The target was a NIPSNAP family protein from Actinomycetota, possibly a single domain of it, and the binder was a nanobody.

Target sequence: MLLCGKILSTDRREMTAQLRRYEVEAGEIDRLVEWFPTIAAVRDQYGFTIEAAYADTENSEFVWIVSYPGDIEAFEAAVADYNDSPERAAAFDGFNSPVTKMHLSYVAKAL
Starting binder sequence: QVQLQESGGGLVQAGGSLRLSCAASGGTSNIYEMAWFRQAPGKAREFAAGILSDVGRIDYEDSVKGRFTISRDNAKNTMYLQMNSLKPEDTAVYYCAALLRYSSGLSVEEKDYSYWGKGTQVTVSS

Co-folded model of the target and the binder:
């Protein structure tokens, strides 16, 4: 849609976003929060955007949204490169995650 | 459809070592959780070790901690169980199990796993 000679960004660039909801071992969420920037940096290096990341300490959950340009196929190809990367391996070296369960889904912006 | 194939079982003396492998095929990009279960003669099948590789979670049953090491090679879609300092009590059929990406967590309960290998026999002689 165009308004007053300016192009409003109709989202011509498709983005794929994945919601990642983690159940976290009781008493361990601060350790996950402290570690999270390490893996967020690797995601950024591999072309992902961290849209949001929140610790729900009351319910011992960690919820974040990660996106990548293109469709689901492009997203999953980028995940494969990230999963095989030496940087990801280094970030997880010596880290035993307190995440006990994950719930993943592809999501769209509502706002 | 995910298929799981175990290998590496056999007969070994107490104190020895074995390395089990579980090769996954068919939709393997969907597997977020893999585990080893074992079933001793006359006993229920029990959790031994599990890996939730997406988030870097590894758990062991208490009796194998420090002796068994679980790992996964993402490029080969293969999970391994290095078993050291084996005891006669480790004698069992070892099963590879998997759970898909829609909702995934390490579970000690066999009912929570959707895919199973046929098992590989490990026999530890005294």
């Amino acid at each position: 849609m165009l308004l007053c000679g300016k192009i409003l960004s109709t989202d011509r660039r498709e983005m794929t976003a994945q919601l990642r909801r983690y159940e976290v071992e009781a008493g361990e969420i601060d350790r996950l929060v402290e570690w999270f920037p390490t893996i967020a940096a690797v995601r950024d290096q591999y072309g992902f955007t961290i849209e949001a990341a929140y610790a729900d300490t009351e319910n011992s959950e960690f919820v974040w949204i990660v996106s990548y340009p293109g469709d689901i196929e492009a997203f999953e190809a980028a995940v494969a490169d990230y999963n095989d990367s030496p940087e990801r391996a280094a970030a997880f070296d010596g880290f035993n995650s307190p995440v006990t369960k994950m719930h993943l889904s592809y999501v769209a912006k509502a706002l | 459809q995910v298929q799981l194939q175990e290998s590496g079982g056999g007969l070994v003396q107490a104190g020895g070592s074995l390395r089990l492998s579980c090769a996954a095929s068919g939709g393997t990009s969907n597997i977020y959780e893999m585990a080893w279960f074992r079933q001793a003669p006359g006993k229920a099948r029990e959790f031994a070790a599990g890996i939730l590789s997406d988030v870097g979670r590894i758990d062991y049953e208490d009796s194998v901690k420090g002796r068994f090491t679980i790992s996964r090679d993402n490029a080969k879609n293969t999970m391994y169980l290095q078993m050291n300092s084996l005891k006669p009590e480790d004698t069992a059929v070892y099963y590879c199990a998997a759970l898909l990406r829609y909702s995934s967590g390490l579970s000690v309960e066999e009912k929570d796993y959707s895919y199973w290998g046929k098992g590989t026999q490990v026999t530890v002689s005294s």

Every structure and every verdict on binding below was computed; none was measured in an experiment. Residues were numbered sequentially along each chain.

Trial 1 was p.Ile58Thr/Gly105Thr, made on the starting binder as the template. Ile58, in CDR2, gave a backbone hydrogen bond to the target's Asn96. Gly105, in CDR3, only brushed the target's Thr100, Lys101 and Met102. The thing to know about this pair is that it was predicted to leave the interaction with the target essentially alone. Thr58 kept the backbone bond and added a side-chain hydrogen bond to Asn96, while Thr105 packed against Lys101 and bonded to the backbone of Thr100. The binder's Tyr102 also gained contacts with the target's Leu104 and Tyr106. Why these additions brought no predicted gain was not evident from the contacts. The template stayed as it was.

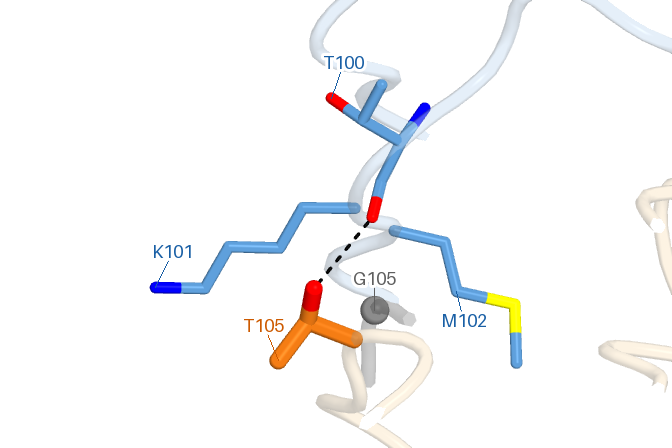
Close-up of p.Gly105Thr, with the old side chain in gray, the new one in orange and the target's Thr100, Lys101 and Met102 in blue. Each close-up shows one of several predicted models, with close polar atoms joined by dashes; the text goes by what most predictions agree on, which may be fewer bonds.

Trial 2 was p.Ser53Asp/Asp54Trp, both in CDR2. Ser53 made a backbone hydrogen bond to the target's Arg88. Asp54 did more: a salt bridge with the target's Arg20, a backbone hydrogen bond to Arg88 and packing against Met102. Here's the takeaway for the pair: predicted binding deteriorated badly. The model settled on no trustworthy arrangement, so the new contacts could not be read. A likely contributor was the loss of the negative charge opposite Arg20, since tryptophan carries none, but the two substitutions were not separated. Neither was kept.

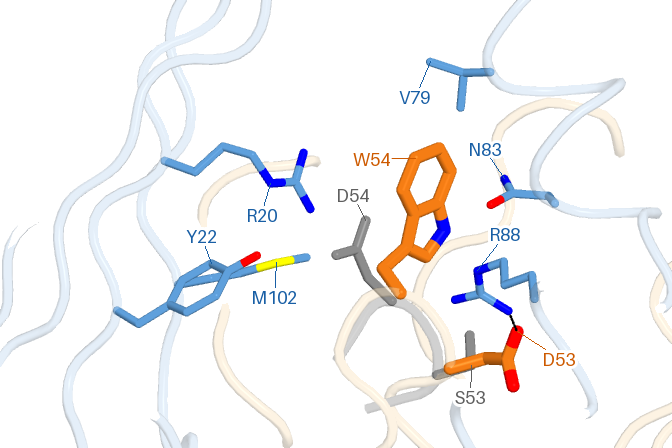
Close-up of p.Ser53Asp/Asp54Trp, with the target's Arg20, Tyr22, Val79, Asn83, Arg88 and Met102.

Trial 3 was p.Gly56Ser/Ser104Asn. Gly56, in CDR2, shared a backbone-to-backbone hydrogen bond with the target's Ser97. Ser104, in CDR3, shared one with the target's Met102 and packed against that residue. Upon this double substitution, the complex with the target was predicted to form far less readily. Again no reliable pose emerged. Both new side chains were bulkier than the old ones at positions held close to the target by backbone bonds, so crowding may have played a part; which substitution mattered more was left open. The template did not change.

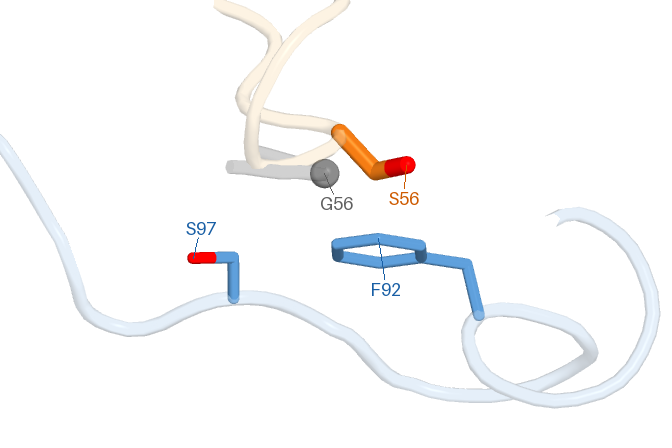
Close-up of p.Gly56Ser, with the target's Phe92 and Ser97.

Trial 4 was p.Leu52Gly, a single substitution in CDR2. Leu52 packed its greasy side chain against the target's Met102. The substitution, compared with the template, was predicted to reduce affinity for the target severely. The model gave no dependable placement for the variant. The simplest inference was that glycine, having no side chain, could not replace the hydrophobic contact with Met102. Leu52 was retained.

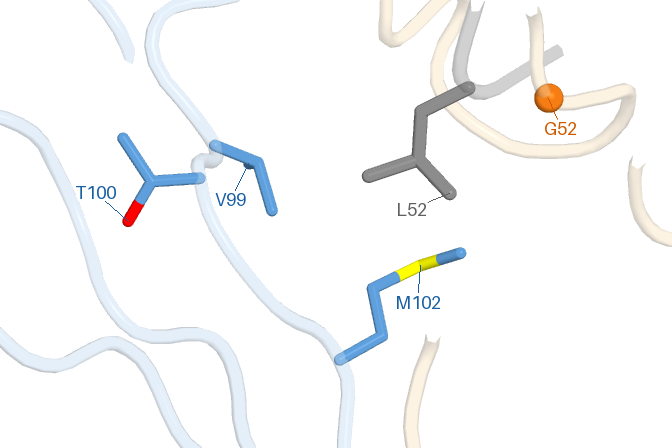
Close-up of p.Leu52Gly, with the target's Val99, Thr100 and Met102.

Trial 5 was p.Gly105Pro, in CDR3, where the glycine made only slight contact with the target's Thr100, Lys101 and Met102. The thing to know about p.Gly105Pro is that it was predicted to weaken the interaction with the target. Pro105 did pack against Lys101, and the binder's Tyr102 came to pack against the target's Leu104. But the neighboring Ser104 lost its backbone-to-backbone bond with Met102. Proline is rigid, and it may have disturbed the loop enough to cost that bond. Gly105 remained in the template.

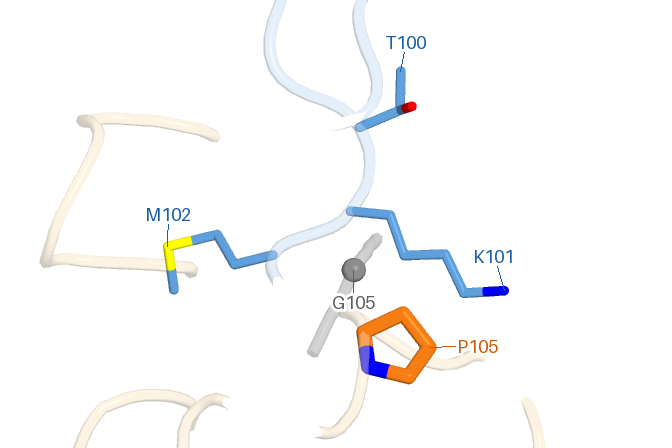
Close-up of p.Gly105Pro, with the target's Thr100, Lys101 and Met102.

Trial 6 was p.Gly105Tyr/Val108Thr, both in CDR3. Gly105 had the same slight contacts as before, and Val108 had no steady contact with the target. Here's the takeaway for the pair: predicted binding improved. Tyr105 packed against the target's Lys101, as did Ser104. The binder's Tyr102 packed against Leu104 and its side chain bonded to the backbone of Met102. The binder's Tyr32, in CDR1, lost its packing on Met102 and Leu104. The large aromatic side chain at 105 probably helped by covering Lys101, though Thr108, which still touched nothing on the target, was not tested apart from it. Both substitutions were carried forward into a new template.

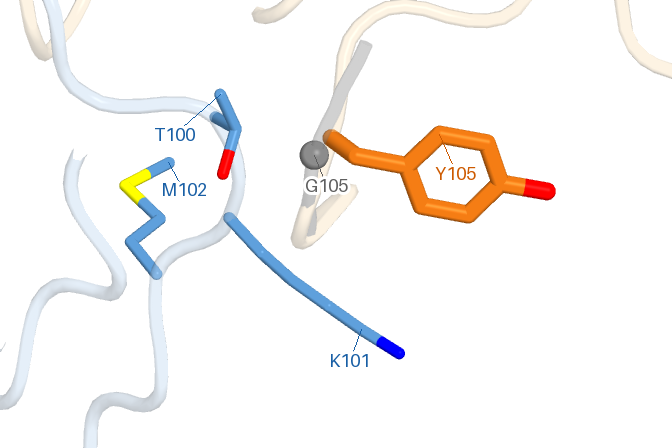
Close-up of p.Gly105Tyr, with the target's Thr100, Lys101 and Met102.

Trial 7 was p.Ser53Thr/Ser104Val. In the new template, Ser53 still gave its backbone bond to the target's Arg88, and Ser104 packed against Lys101 while sharing a backbone bond with Met102. Upon this double substitution, the complex was predicted to form much less readily. Both backbone bonds survived. Val104 packed against Met102 instead of Lys101, and the binder's Tyr102 lost its side-chain bond to the backbone of Met102. The shifted packing around position 104 may have contributed, but the contacts lost looked modest beside so large a drop. The template stood.

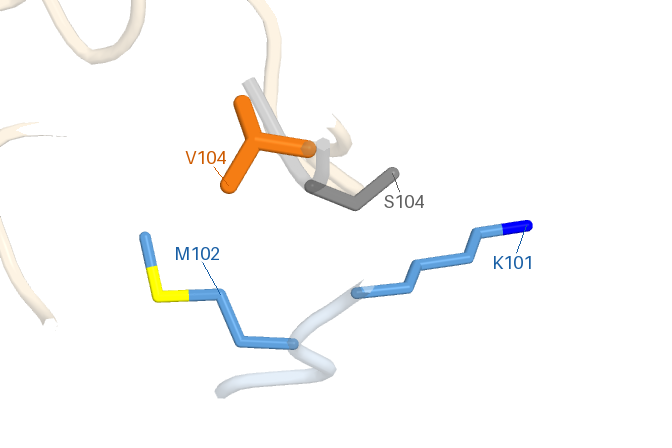
Close-up of p.Ser104Val, with the target's Lys101 and Met102.

Trial 8 was p.Tyr102Leu/Ser103Glu, in CDR3. Tyr102 packed against the target's Met102 and Leu104 and bonded through its side chain to the backbone of Met102. Ser103 only grazed Met102. The pair, compared with the template, was predicted to reduce affinity for the target. Glu103 formed a salt bridge with the target's Lys101 and packed against Lys101 and His103, yet Leu102 kept only faint contacts. The binder's Leu52 also lost its packing on Met102. Leucine has no hydroxyl and no aromatic ring, so the new salt bridge probably did not make up for what tyrosine had supplied. Neither substitution was kept.

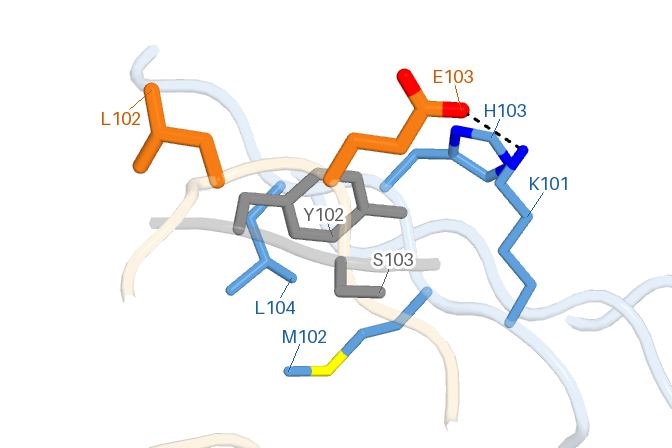
Close-up of p.Tyr102Leu/Ser103Glu, with the old binder laid onto the new pose and the target's Lys101, Met102, His103 and Leu104.

Trial 9 was p.Ser53Leu, on its own. Ser53 touched the target through a backbone hydrogen bond to Arg88. The thing to know about p.Ser53Leu is that it was predicted to strengthen the interaction with the target. The backbone bond to Arg88 persisted, and the binder's Asn74 lost a side-chain bond to the backbone of the target's Asn83. No new contact accounted for the gain, so its cause was left unexplained. Leu53 entered the template.

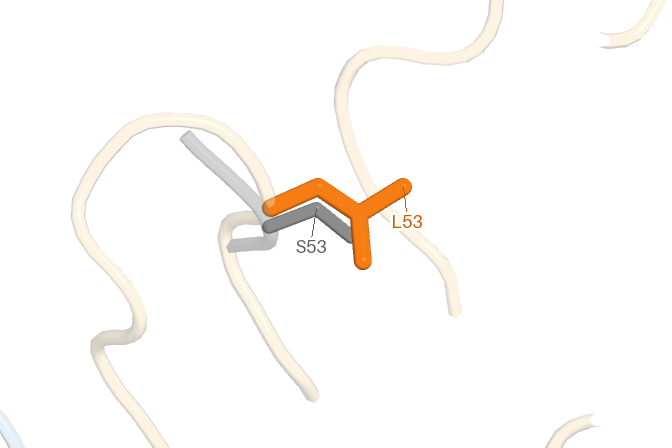
Close-up of p.Ser53Leu, with no target residue close enough to be drawn.

Trial 10 was p.Gly56Asn/Ser103Ala. Gly56 shared its backbone bond with the target's Ser97, and Ser103 made only marginal contact with Met102. Here's the takeaway for the pair: predicted binding improved. Asn56 kept the bond to Ser97, packed against Phe92 and used its side chain to bond to the backbone of Phe95. Ala103 touched the target as lightly as serine had, and Tyr102 lost its bond to the backbone of Met102. The polar asparagine side chain was the likelier source of the gain, though the two substitutions were not tested separately. Both joined the template.

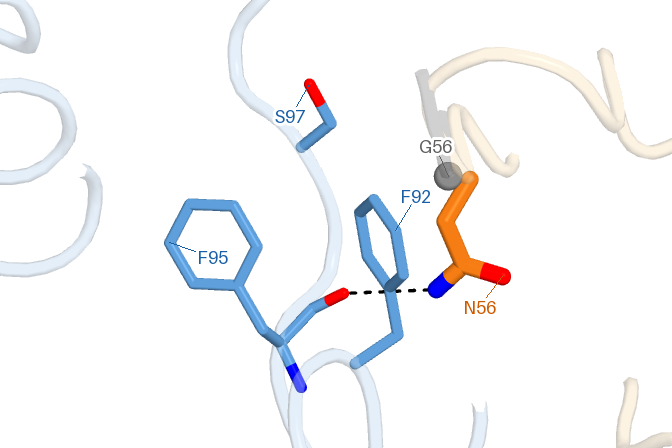
Close-up of p.Gly56Asn, with the target's Phe92, Phe95 and Ser97.

Trial 11 was p.Ser114Asp, in CDR3, at a position without steady target contact. Upon p.Ser114Asp, the complex was predicted to form about as readily as before. Asp114 made no steady contact either, which fits a position that lies away from the interface. The template kept Ser114.

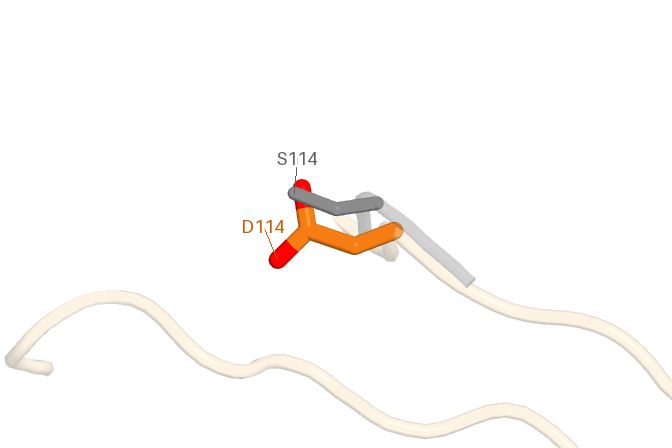
Close-up of p.Ser114Asp, with no target residue close enough to be drawn.

Trial 12 was p.Arg57Asp, in CDR2. Arg57 formed a salt bridge with the target's Glu25, and its side chain also bonded to the backbone of Ser97. The substitution, compared with the template, was predicted to reduce affinity for the target drastically. No believable pose was obtained. The charge offered a ready inference: aspartate would set a negative group near the negative Glu25, turning attraction into repulsion. Arg57 stayed.

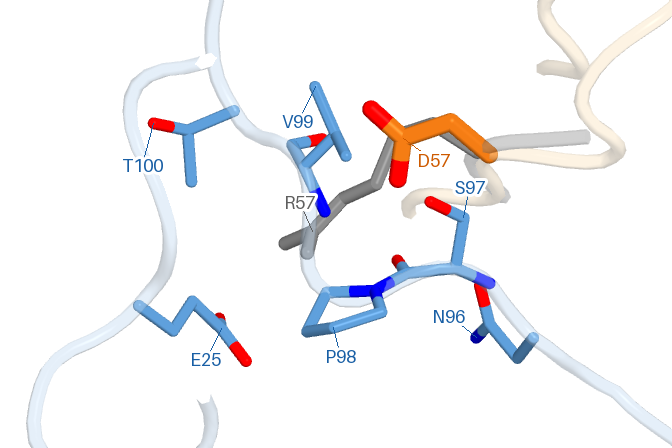
Close-up of p.Arg57Asp, with the variant laid onto the earlier design's pose and the target's Glu25, Asn96, Ser97, Pro98, Val99 and Thr100.

Trial 13 was p.Glu109Asp/Asp112Glu, in CDR3, where neither original residue had steady contact with the target. The thing to know about this pair is that it was predicted to leave the interaction with the target nearly untouched. The new residues made no steady contacts, and both kept their negative charge, so little change was to be expected. The template was not altered.

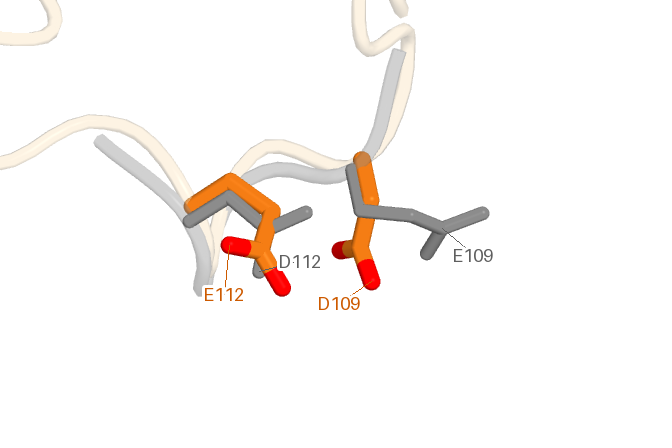
Close-up of p.Glu109Asp/Asp112Glu, with no target residue close enough to be drawn.

Trial 14 was p.Met34Leu, in CDR1, at another position without steady target contact. Here's the takeaway for p.Met34Leu: predicted binding held steady. Leu34 did not reach the target either, and one hydrophobic side chain had simply replaced another of similar size. Met34 was retained.

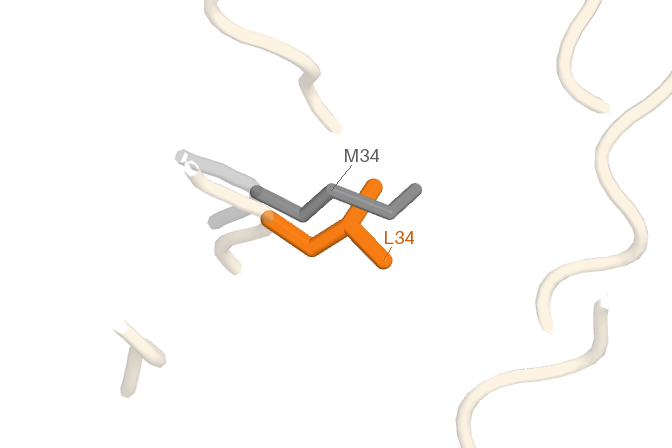
Close-up of p.Met34Leu, with no target residue close enough to be drawn.

Trial 15 was p.Asn56Met/Ala103Trp. Asn56 packed against the target's Phe92, bonded through its side chain to the backbone of Phe95 and shared a backbone bond with Ser97. Ala103 barely met Met102. Upon this double substitution, the complex was predicted to form far less readily. Met56 still packed against Phe92 but lost both hydrogen bonds, and Trp103 packed against the target's His103. Elsewhere, the binder's Ile58 lost its backbone bond to Asn96, and Tyr102 its packing on Leu104. Methionine's side chain cannot replace asparagine's polar bonding, a probable part of the loss, with the share due to Trp103 unknown. The template was unchanged.

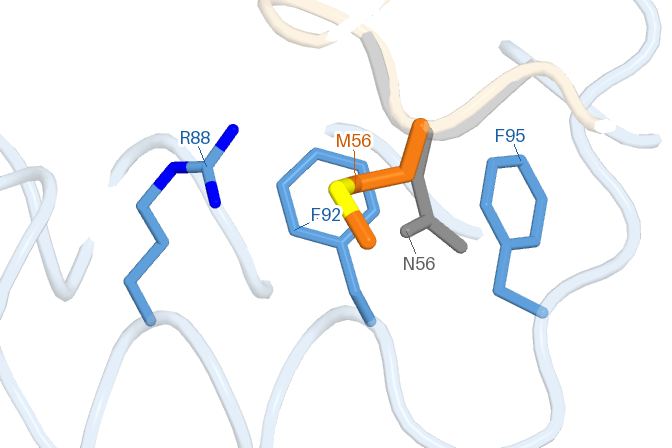
Close-up of p.Asn56Met, with the target's Arg88, Phe92 and Phe95.

Trial 16 was p.Asn56Tyr/Ala103Tyr, at the same two positions, with the same starting contacts. The pair, compared with the template, was predicted to reduce affinity for the target greatly. Tyr56 packed against Phe92 but made neither of asparagine's hydrogen bonds; Tyr103 had no steady contact, and Ser104 lost its packing on Lys101. Tyrosine is much larger than asparagine and may have fitted poorly at 56, although the pair was not split. Asn56 and Ala103 remained.

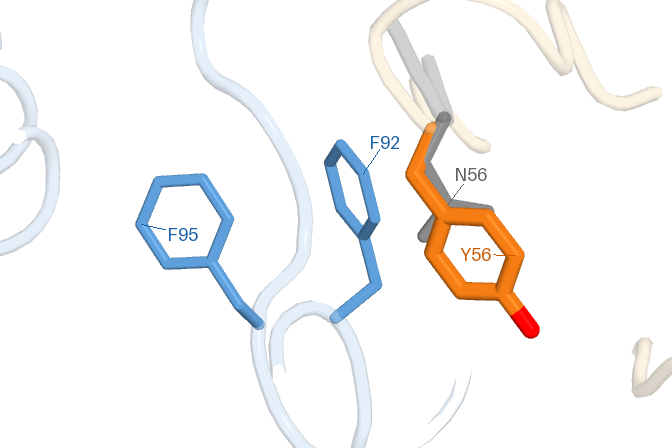
Close-up of p.Asn56Tyr, with the target's Phe92 and Phe95.

Trial 17 was p.Ala103Pro, alone, replacing an alanine that lightly touched the target's Met102. The thing to know about p.Ala103Pro is that it was predicted to weaken the interaction with the target. Pro103 packed against Lys101 and His103, and the binder's Ile31 gained packing on Leu104, but Ser104 lost its packing on Lys101. Proline's rigidity may have strained the loop, outweighing the added contacts. Ala103 was kept.

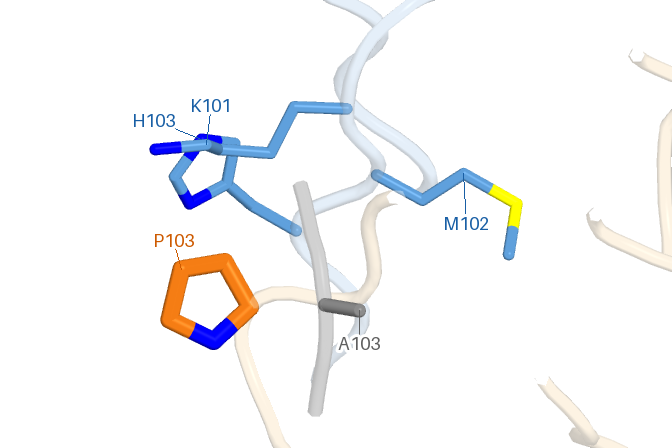
Close-up of p.Ala103Pro, with the old binder laid onto the new pose and the target's Lys101, Met102 and His103.

Trial 18 was p.Ser104Gly. Ser104 packed against the target's Lys101 and shared a backbone bond with Met102. Here's the takeaway for p.Ser104Gly: predicted binding held about steady. Gly104 kept the backbone bond and lost only the packing on Lys101, which suggested that the serine side chain mattered little. Ser104 stayed in the template.

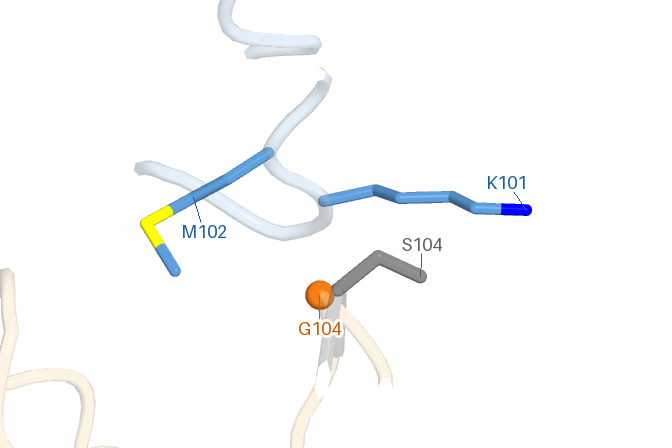
Close-up of p.Ser104Gly, with the target's Lys101 and Met102.

The best design overall was therefore the template from trial 10, carrying p.Ser53Leu/Gly56Asn/Ser103Ala/Gly105Tyr/Val108Thr. It was predicted to bind far better than the starting binder.

Final binder sequence: QVQLQESGGGLVQAGGSLRLSCAASGGTSNIYEMAWFRQAPGKAREFAAGILLDVNRIDYEDSVKGRFTISRDNAKNTMYLQMNSLKPEDTAVYYCAALLRYASYLSTEEKDYSYWGKGTQVTVSS

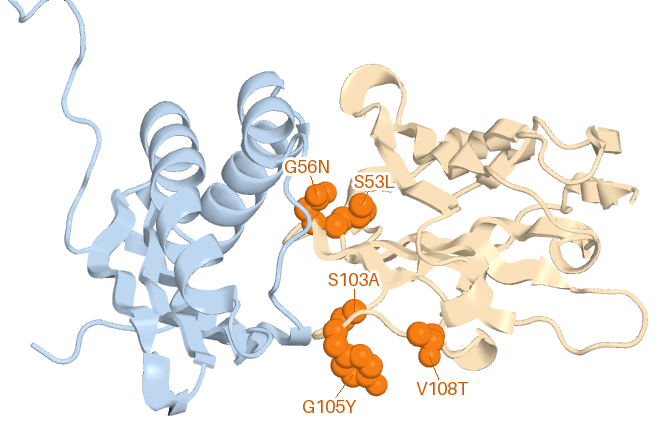
The whole final complex, with the target in pale blue, the binder in pale orange and the side chains that differ from the start shown as orange spheres.

Taken together, the predictions favored a binder whose CDR2 carried most of the interface. Position 52 called for a hydrophobic side chain against the target's Met102, and position 57 for a positive one facing Glu25; glycine at 52 and aspartate at 57 each failed badly in the models when tested alone. Asp54 suited Arg20, though its replacement was tested only alongside a change at 53. Leucine was favored at 53 for reasons the contacts did not show. At 56, asparagine looked best, combining polar bonds with packing on Phe92, while serine, methionine and tyrosine all appeared in poor pairs.

In CDR3, the predictions favored tyrosine at 102, beside Leu104, and at 105, over Lys101, though each rested on paired substitutions. Position 103 seemed to want something small, and proline was unfavorable at both 103 and 105. At 104, the backbone bond to Met102 appeared to matter more than the side chain: glycine was tolerated, while asparagine and valine appeared only in pairs that fared badly. Conservative changes at 34, 109 and 112, and aspartate at 114, made little predicted difference, so those positions offered little leverage on binding.